Q: How does an antibody grip a surface where acidic side chains, which favor water or polar partners, lie among nonpolar ones, which favor burial? That is the problem at this site on a DUF503 domain-containing protein from Chloroflexota.

The target sequence is: MNVAVCALKFRLPENHSLKGKRQIVHSITGRLQNRFHVTAAEVEGQGLWQVCTIGIACVSNCGEHARETIEHAVAFVVEGYPDIEVLGVRMEVIPVD

The starting antibody Fv is: VH: QVQLKQSDAELVKPGASVKISCKASGYTFTGYTMHWVKQKPEQGLDWIGYINPGNGYTKYNEKFKDKVTLTADKSSSTASMHLNSLTSEDSAVYFCKRGGFYYDYWGQGTTLTVSS VL: DILMTQSHKFMSTSVGDRVSITCKASQDVLMLVAWYQQKPGRSPKVLIYSASNRYTGVPDRFTGSGSGTDFTLTISNVQSEDLTDYFCQQYLYFPYTFGVGTKLELK

A: The site spans a helical face including Glu71, Val74, Ala75, Val78 and Glu79, a strand running through Glu85 to Val89, and loops bearing Glu14 and Asp83. All structures and binding effects here are computed, with no experimental measurement behind them. Numbering is sequential along each chain. Binder residues are labelled heavy-chain or light-chain, and the rest belong to the target. Each round mutates the template, the best design so far.

Q: Heavy-chain Asn52, in CDR-H2, hydrogen-bonds to Asp83. Would N52Y be a step backward?

A: Yes, predicted binding worsens. The tyrosine finds no steady contact, probably because its long ring cannot place a donor where the short amide does.

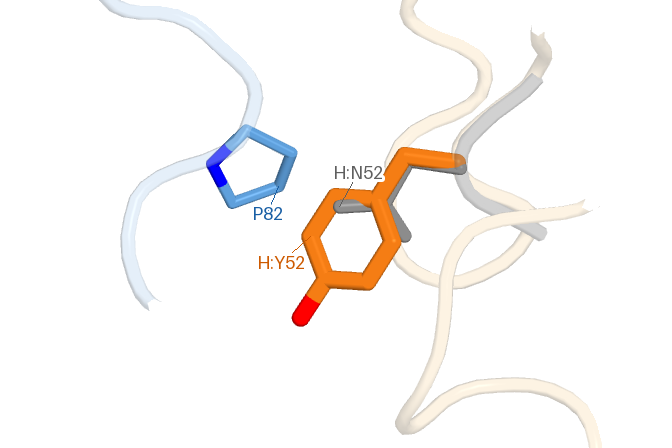
Heavy-chain N52Y near Pro82, with the old binder laid onto the new pose, the old side chain gray, the new one orange and target residues blue. These views use one predicted model apiece and draw its polar contacts as dashes; the text counts only contacts that most of the models share.

Q: Heavy-chain Tyr102, in CDR-H3, only grazes Glu79. Is it true that Y102A would leave binding unaffected?

A: Yes, essentially unaffected in the prediction. Alanine makes no lasting contact, and heavy-chain Lys59 stops packing on Glu85. The ring apparently contributes little, and the template stays.

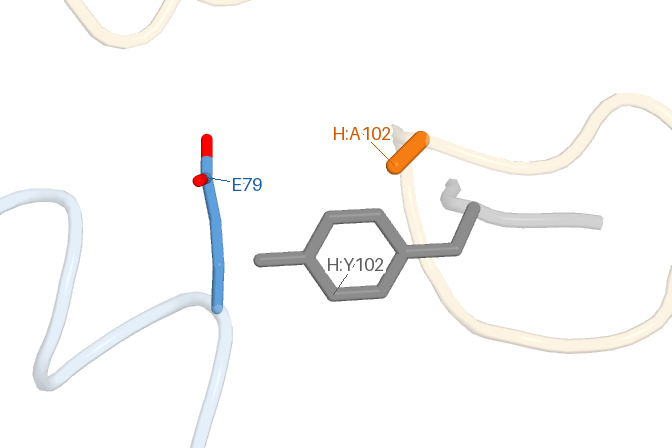
Heavy-chain Y102A beside Glu79.

Q: Light-chain Leu32, in CDR-L1, rests against Ala75, Val78 and Glu79. Does L32F leave affinity intact?

A: No, predicted affinity drops sharply. Phenylalanine lies on Val74, Ala75 and Val78, while light-chain Asp28 loses its salt bridge to Arg67 and light-chain Leu30 leaves Glu71 and Val74. The larger ring seems to pry its own loop away from the helix.

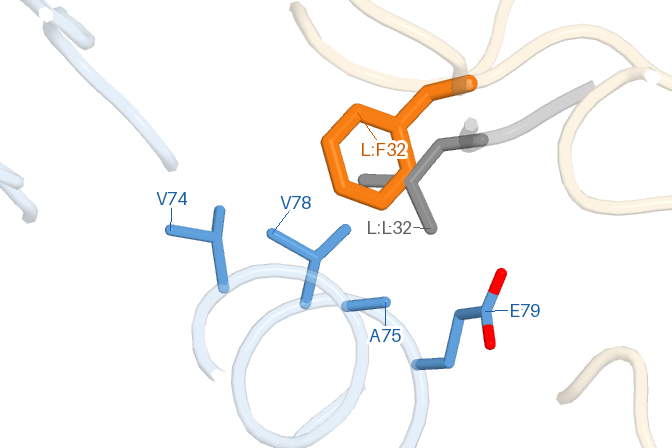
Light-chain L32F with Val74, Ala75, Val78 and Glu79.

Q: Heavy-chain Tyr50, in CDR-H2, brushes Pro82 and Asp83. Would Y50H set the binder back?

A: No, the prediction is more like standing still. Histidine touches the same residues just as lightly. Heavy-chain Thr33 gains packing on Pro82 and heavy-chain Asn52 on Asp83, without a net benefit, so the mutation is not kept.

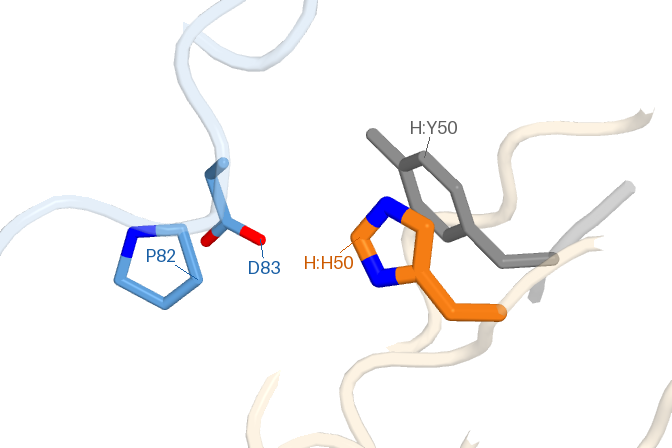
Heavy-chain Y50H with Pro82 and Asp83.

Q: Light-chain Tyr93, in CDR-L3, lies on Val86 and Gly88 and hydrogen-bonds to the backbone of Val89. Is it true that Y93R would leave binding unaffected?

A: Yes, computed binding is about the same, and tyrosine stays. Arginine keeps the Val86 packing and bonds to the backbone of Leu87 instead. Heavy-chain Phe101 picks up Glu79, while heavy-chain Asn55 loses Glu14. A long side chain ending in a donor can apparently serve this strand much as tyrosine does.

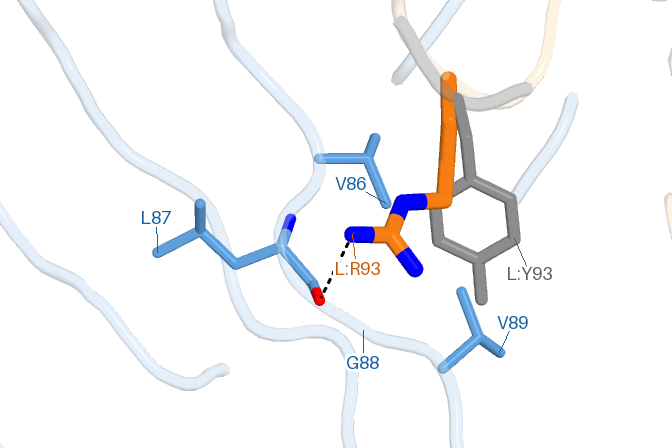
Light-chain Y93R along Val86, Leu87, Gly88 and Val89.

Q: Light-chain Leu30, in CDR-L1, nestles against Glu71, Val74 and Val89. Does L30Y leave affinity intact?

A: No, predicted affinity falls steeply. The variant has no reliable docked arrangement, so its contacts cannot be read. Leucine sits where helix meets strand, and a tyrosine ring may simply not fit there.

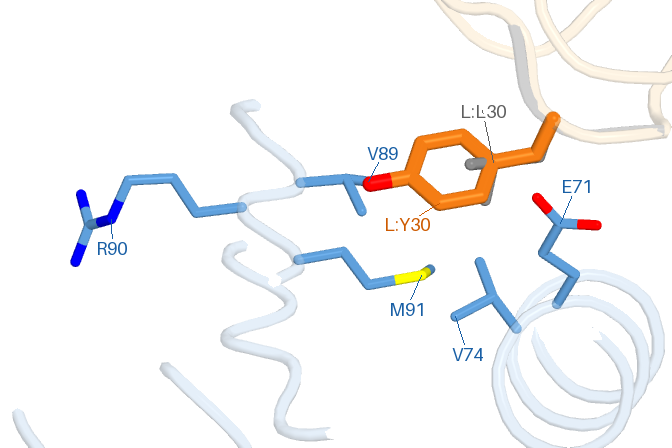
Light-chain L30Y laid onto the earlier design's pose, with Glu71, Val74, Val89 and Met91.

Q: Back at light-chain Tyr93, with its Val86 and Gly88 packing and its bond to the Val89 backbone, would Y93E be a step backward?

A: Yes, modelled binding worsens. Glutamate scarcely reaches Val86 and makes no backbone bond. Elsewhere, heavy-chain Tyr50 bonds to Glu85, heavy-chain Phe101 meets Glu79 and heavy-chain Asn55 loses Glu14. Unlike tyrosine and arginine, a carboxylate cannot donate to a backbone carbonyl, which may explain the difference.

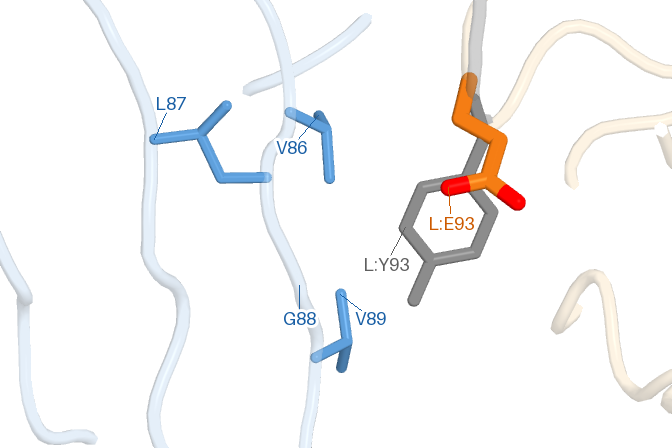
Light-chain Y93E along Val86, Leu87, Gly88 and Val89.

Q: Light-chain Met31, in CDR-L1, packs against Glu71, His72 and Ala75. Is it true that M31I would leave binding unaffected?

A: No, binding is predicted to rise, and this becomes the template. Isoleucine touches the same residues, so the contacts alone do not explain the gain. Perhaps its stiffer, branched side chain gives up less freedom on settling against the helix.

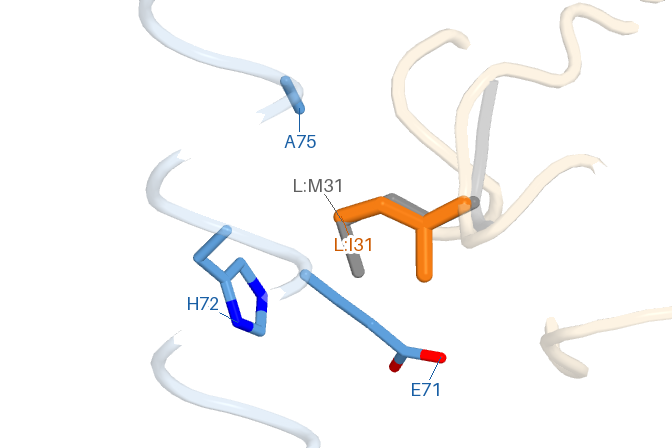
Light-chain M31I with Glu71, His72 and Ala75.

Q: Light-chain Ile31 now covers Glu71, His72 and Ala75. Does I31N leave affinity intact?

A: No, computed affinity drops heavily, and no dependable pose emerges. Although Glu71 and His72 are polar, the useful contact is probably with their carbon atoms and Ala75, which a small amide would cover poorly.

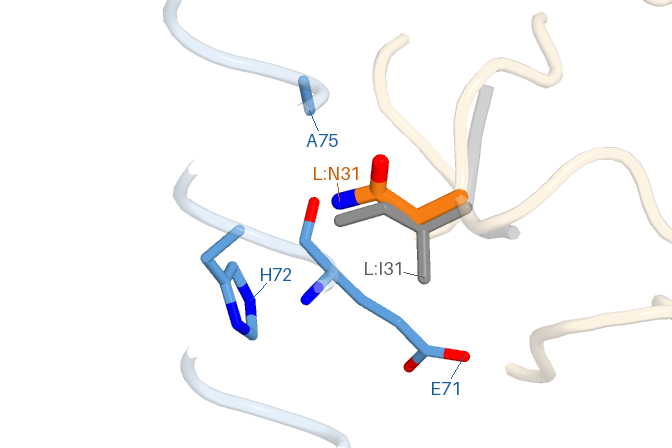
Light-chain I31N laid onto the earlier design's pose, with Glu71, His72 and Ala75.

Q: Light-chain Tyr91, in CDR-L3, both packs on Glu79 and hydrogen-bonds to it. Would Y91N be a step backward?

A: Yes, predicted binding weakens. Asparagine loses Glu79 and only skims Val78, and new packing of heavy-chain Phe101 on Glu79 does not compensate. The amide can donate a hydrogen bond but seems too short to deliver it.

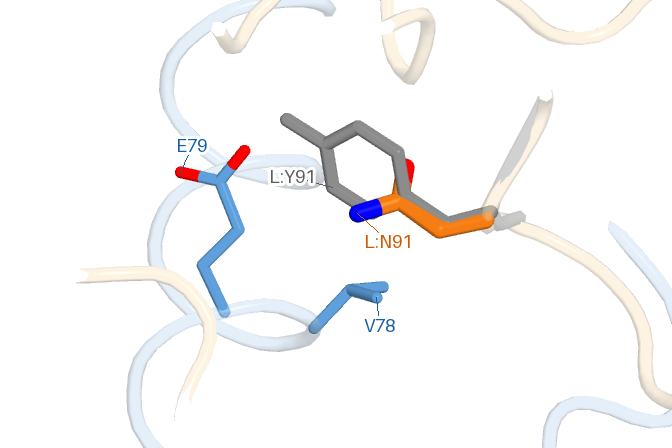
Light-chain Y91N with Val78 and Glu79.

Q: Heavy-chain Asn55, in CDR-H2, leans on Glu14. Is it true that N55K would leave binding unaffected?

A: Yes, the prediction hardly moves, so asparagine stays. Lysine holds no steady contact, though heavy-chain Tyr50 and Tyr57 gain hydrogen bonds to Asp83. A positive charge near an acid does not guarantee a salt bridge, and this one may remain in solvent.

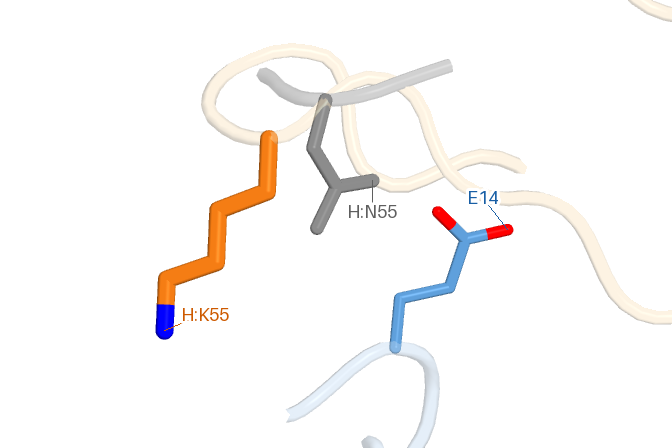
Heavy-chain N55K near Glu14.

Q: Does I31Q, replacing light-chain Ile31 against Glu71, His72 and Ala75, leave affinity intact?

A: No, predicted affinity is far lower, with no trustworthy pose. Glutamine is about as long as methionine, which suggests that polarity, rather than reach, is the trouble with amides here.

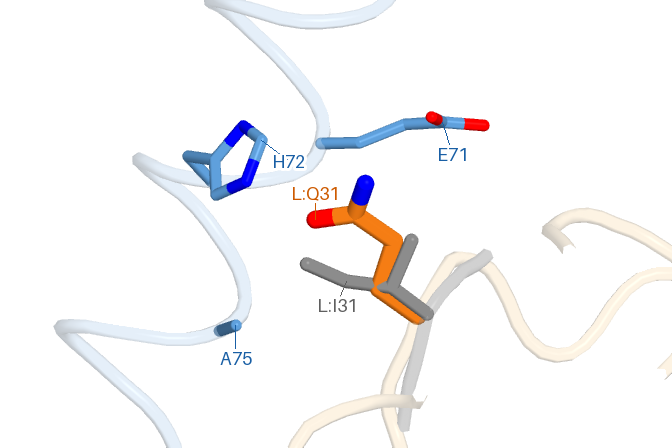
Light-chain I31Q laid onto the earlier design's pose, with Glu71, His72 and Ala75.

Q: In the current template, heavy-chain Tyr102 packs on Glu79. Would Y102F be a step backward?

A: No, more like standing still in the model, and the template is unchanged. Phenylalanine keeps that packing, joined by heavy-chain Phe101. Together with the alanine result, this suggests that neither hydroxyl nor ring matters much.

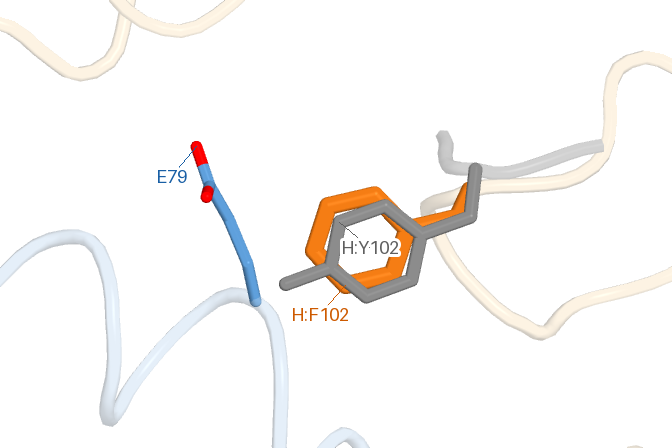
Heavy-chain Y102F beside Glu79.

Q: Light-chain Leu92, in CDR-L3, sits on Val86 and Val89. Is it true that L92I would leave binding unaffected?

A: Yes, essentially unaffected as computed, so leucine remains. Isoleucine keeps Val86 but loses Val89, while heavy-chain Phe101 gains Glu79. A similar volume of hydrocarbon seems to suffice.

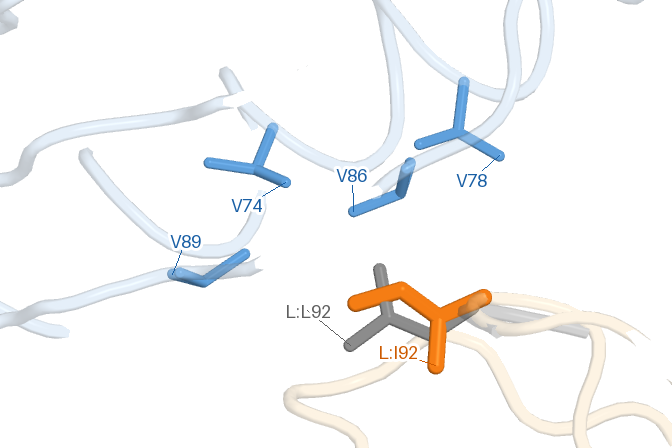
Light-chain L92I among Val74, Val78, Val86 and Val89.

Q: Does I31Y, putting a ring where light-chain Ile31 meets Glu71, His72 and Ala75, leave affinity intact?

A: No, predicted affinity drops severely, and the model cannot place the binder with confidence. Tyrosine is probably too bulky. With both amides also faring badly, the position appears to need a nonpolar side chain of moderate size.

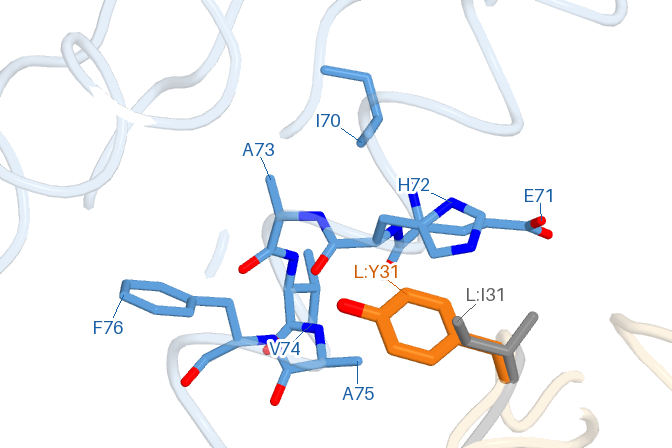
Light-chain I31Y laid onto the earlier design's pose, along the helix from Ile70 to Phe76.

Q: Heavy-chain Thr33, in CDR-H1, makes only glancing contact with Asp83. Would T33H be a step backward?

A: No, a predicted step forward, and it joins light-chain M31I in the template. Histidine hydrogen-bonds to Glu14 and Asp83 and packs on the latter, while heavy-chain Phe101 settles on Glu79. The imidazole likely has the reach and polar nitrogens to link acids on separate target loops.

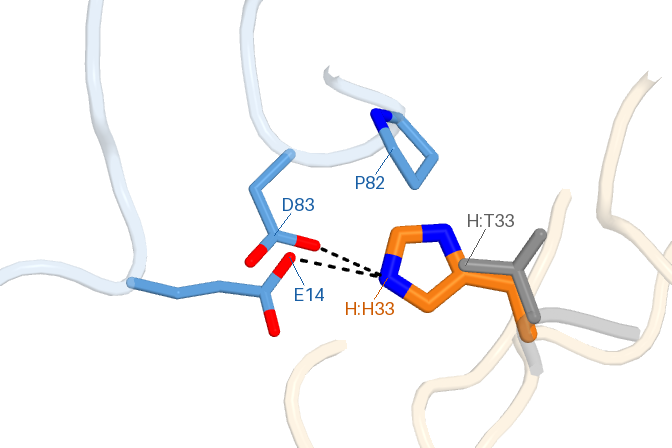
Heavy-chain T33H with Glu14, Pro82 and Asp83.

Q: Heavy-chain Tyr57, in CDR-H2, lies on Pro13 and Glu14 and now hydrogen-bonds to Glu85. Is it true that Y57D would leave binding unaffected?

A: No, binding is predicted to drop. Aspartate still touches Glu14, setting like charges side by side, and loses Pro13 and Glu85. Heavy-chain Asn55 also loses its bond to Glu14, and heavy-chain Lys59 its packing on Glu85. Repulsion and the missing ring probably both contribute.

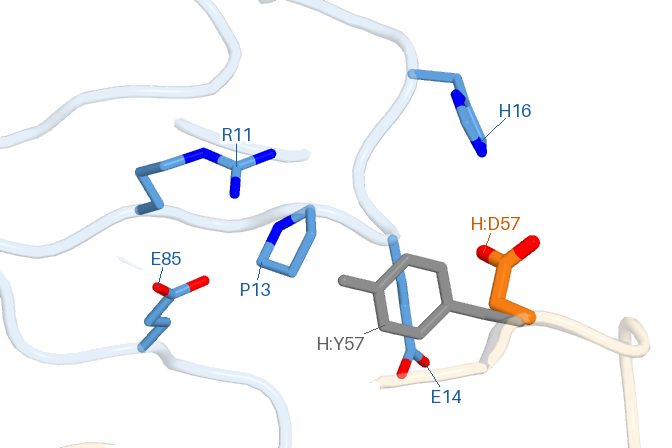
Heavy-chain Y57D with Arg11, Pro13, Glu14, His16 and Glu85.

Q: Which design comes out best overall?

A: The one carrying light-chain M31I and heavy-chain T33H. It is predicted to bind far better than the starting antibody, with a confidently modelled interface.

Its sequence is: VH: QVQLKQSDAELVKPGASVKISCKASGYTFTGYHMHWVKQKPEQGLDWIGYINPGNGYTKYNEKFKDKVTLTADKSSSTASMHLNSLTSEDSAVYFCKRGGFYYDYWGQGTTLTVSS VL: DILMTQSHKFMSTSVGDRVSITCKASQDVLILVAWYQQKPGRSPKVLIYSASNRYTGVPDRFTGSGSGTDFTLTISNVQSEDLTDYFCQQYLYFPYTFGVGTKLELK

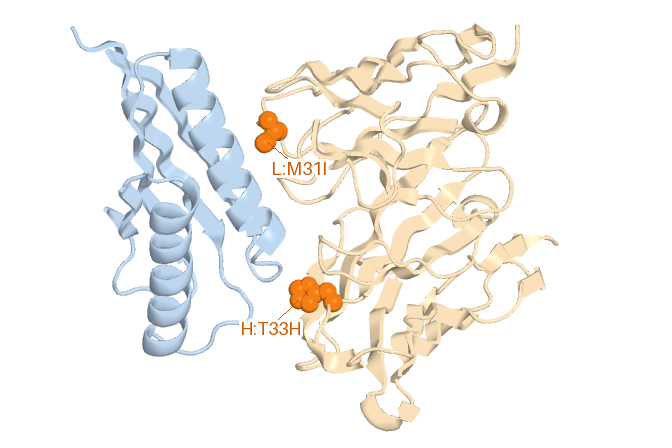
The final complex, with the target pale blue, the binder pale orange and the side chains that differ from the start as orange spheres.

Q: What does this target want from a binder?

A: On the helix, the predictions favor medium-sized aliphatic side chains: light-chain Leu30, Ile31 and Leu32. Rings at any of these positions, or amides at 31, bring the largest predicted losses. Along the strand, they favor leucine or isoleucine at light-chain 92, and at light-chain 93 a long donor, tyrosine or arginine, rather than glutamate.

The acids are best met by donors of suitable reach: light-chain Tyr91 for Glu79, heavy-chain His33 for Glu14 and Asp83, compact heavy-chain Asn52 for Glu14 in the final model, and heavy-chain Tyr57 for Glu85. Salt bridges from light-chain Asp28 to Arg67 and heavy-chain Lys59 to Glu85 are also modelled, though neither residue is mutated here. Heavy-chain 50, 55 and 102 tolerate the mutations tried, without predicted gain. Beyond keeping the helix contacts nonpolar and uncrowded, the predictions favor avoiding a large ring at heavy-chain 52, a short side chain at light-chain 91, and a negative charge beside Glu14.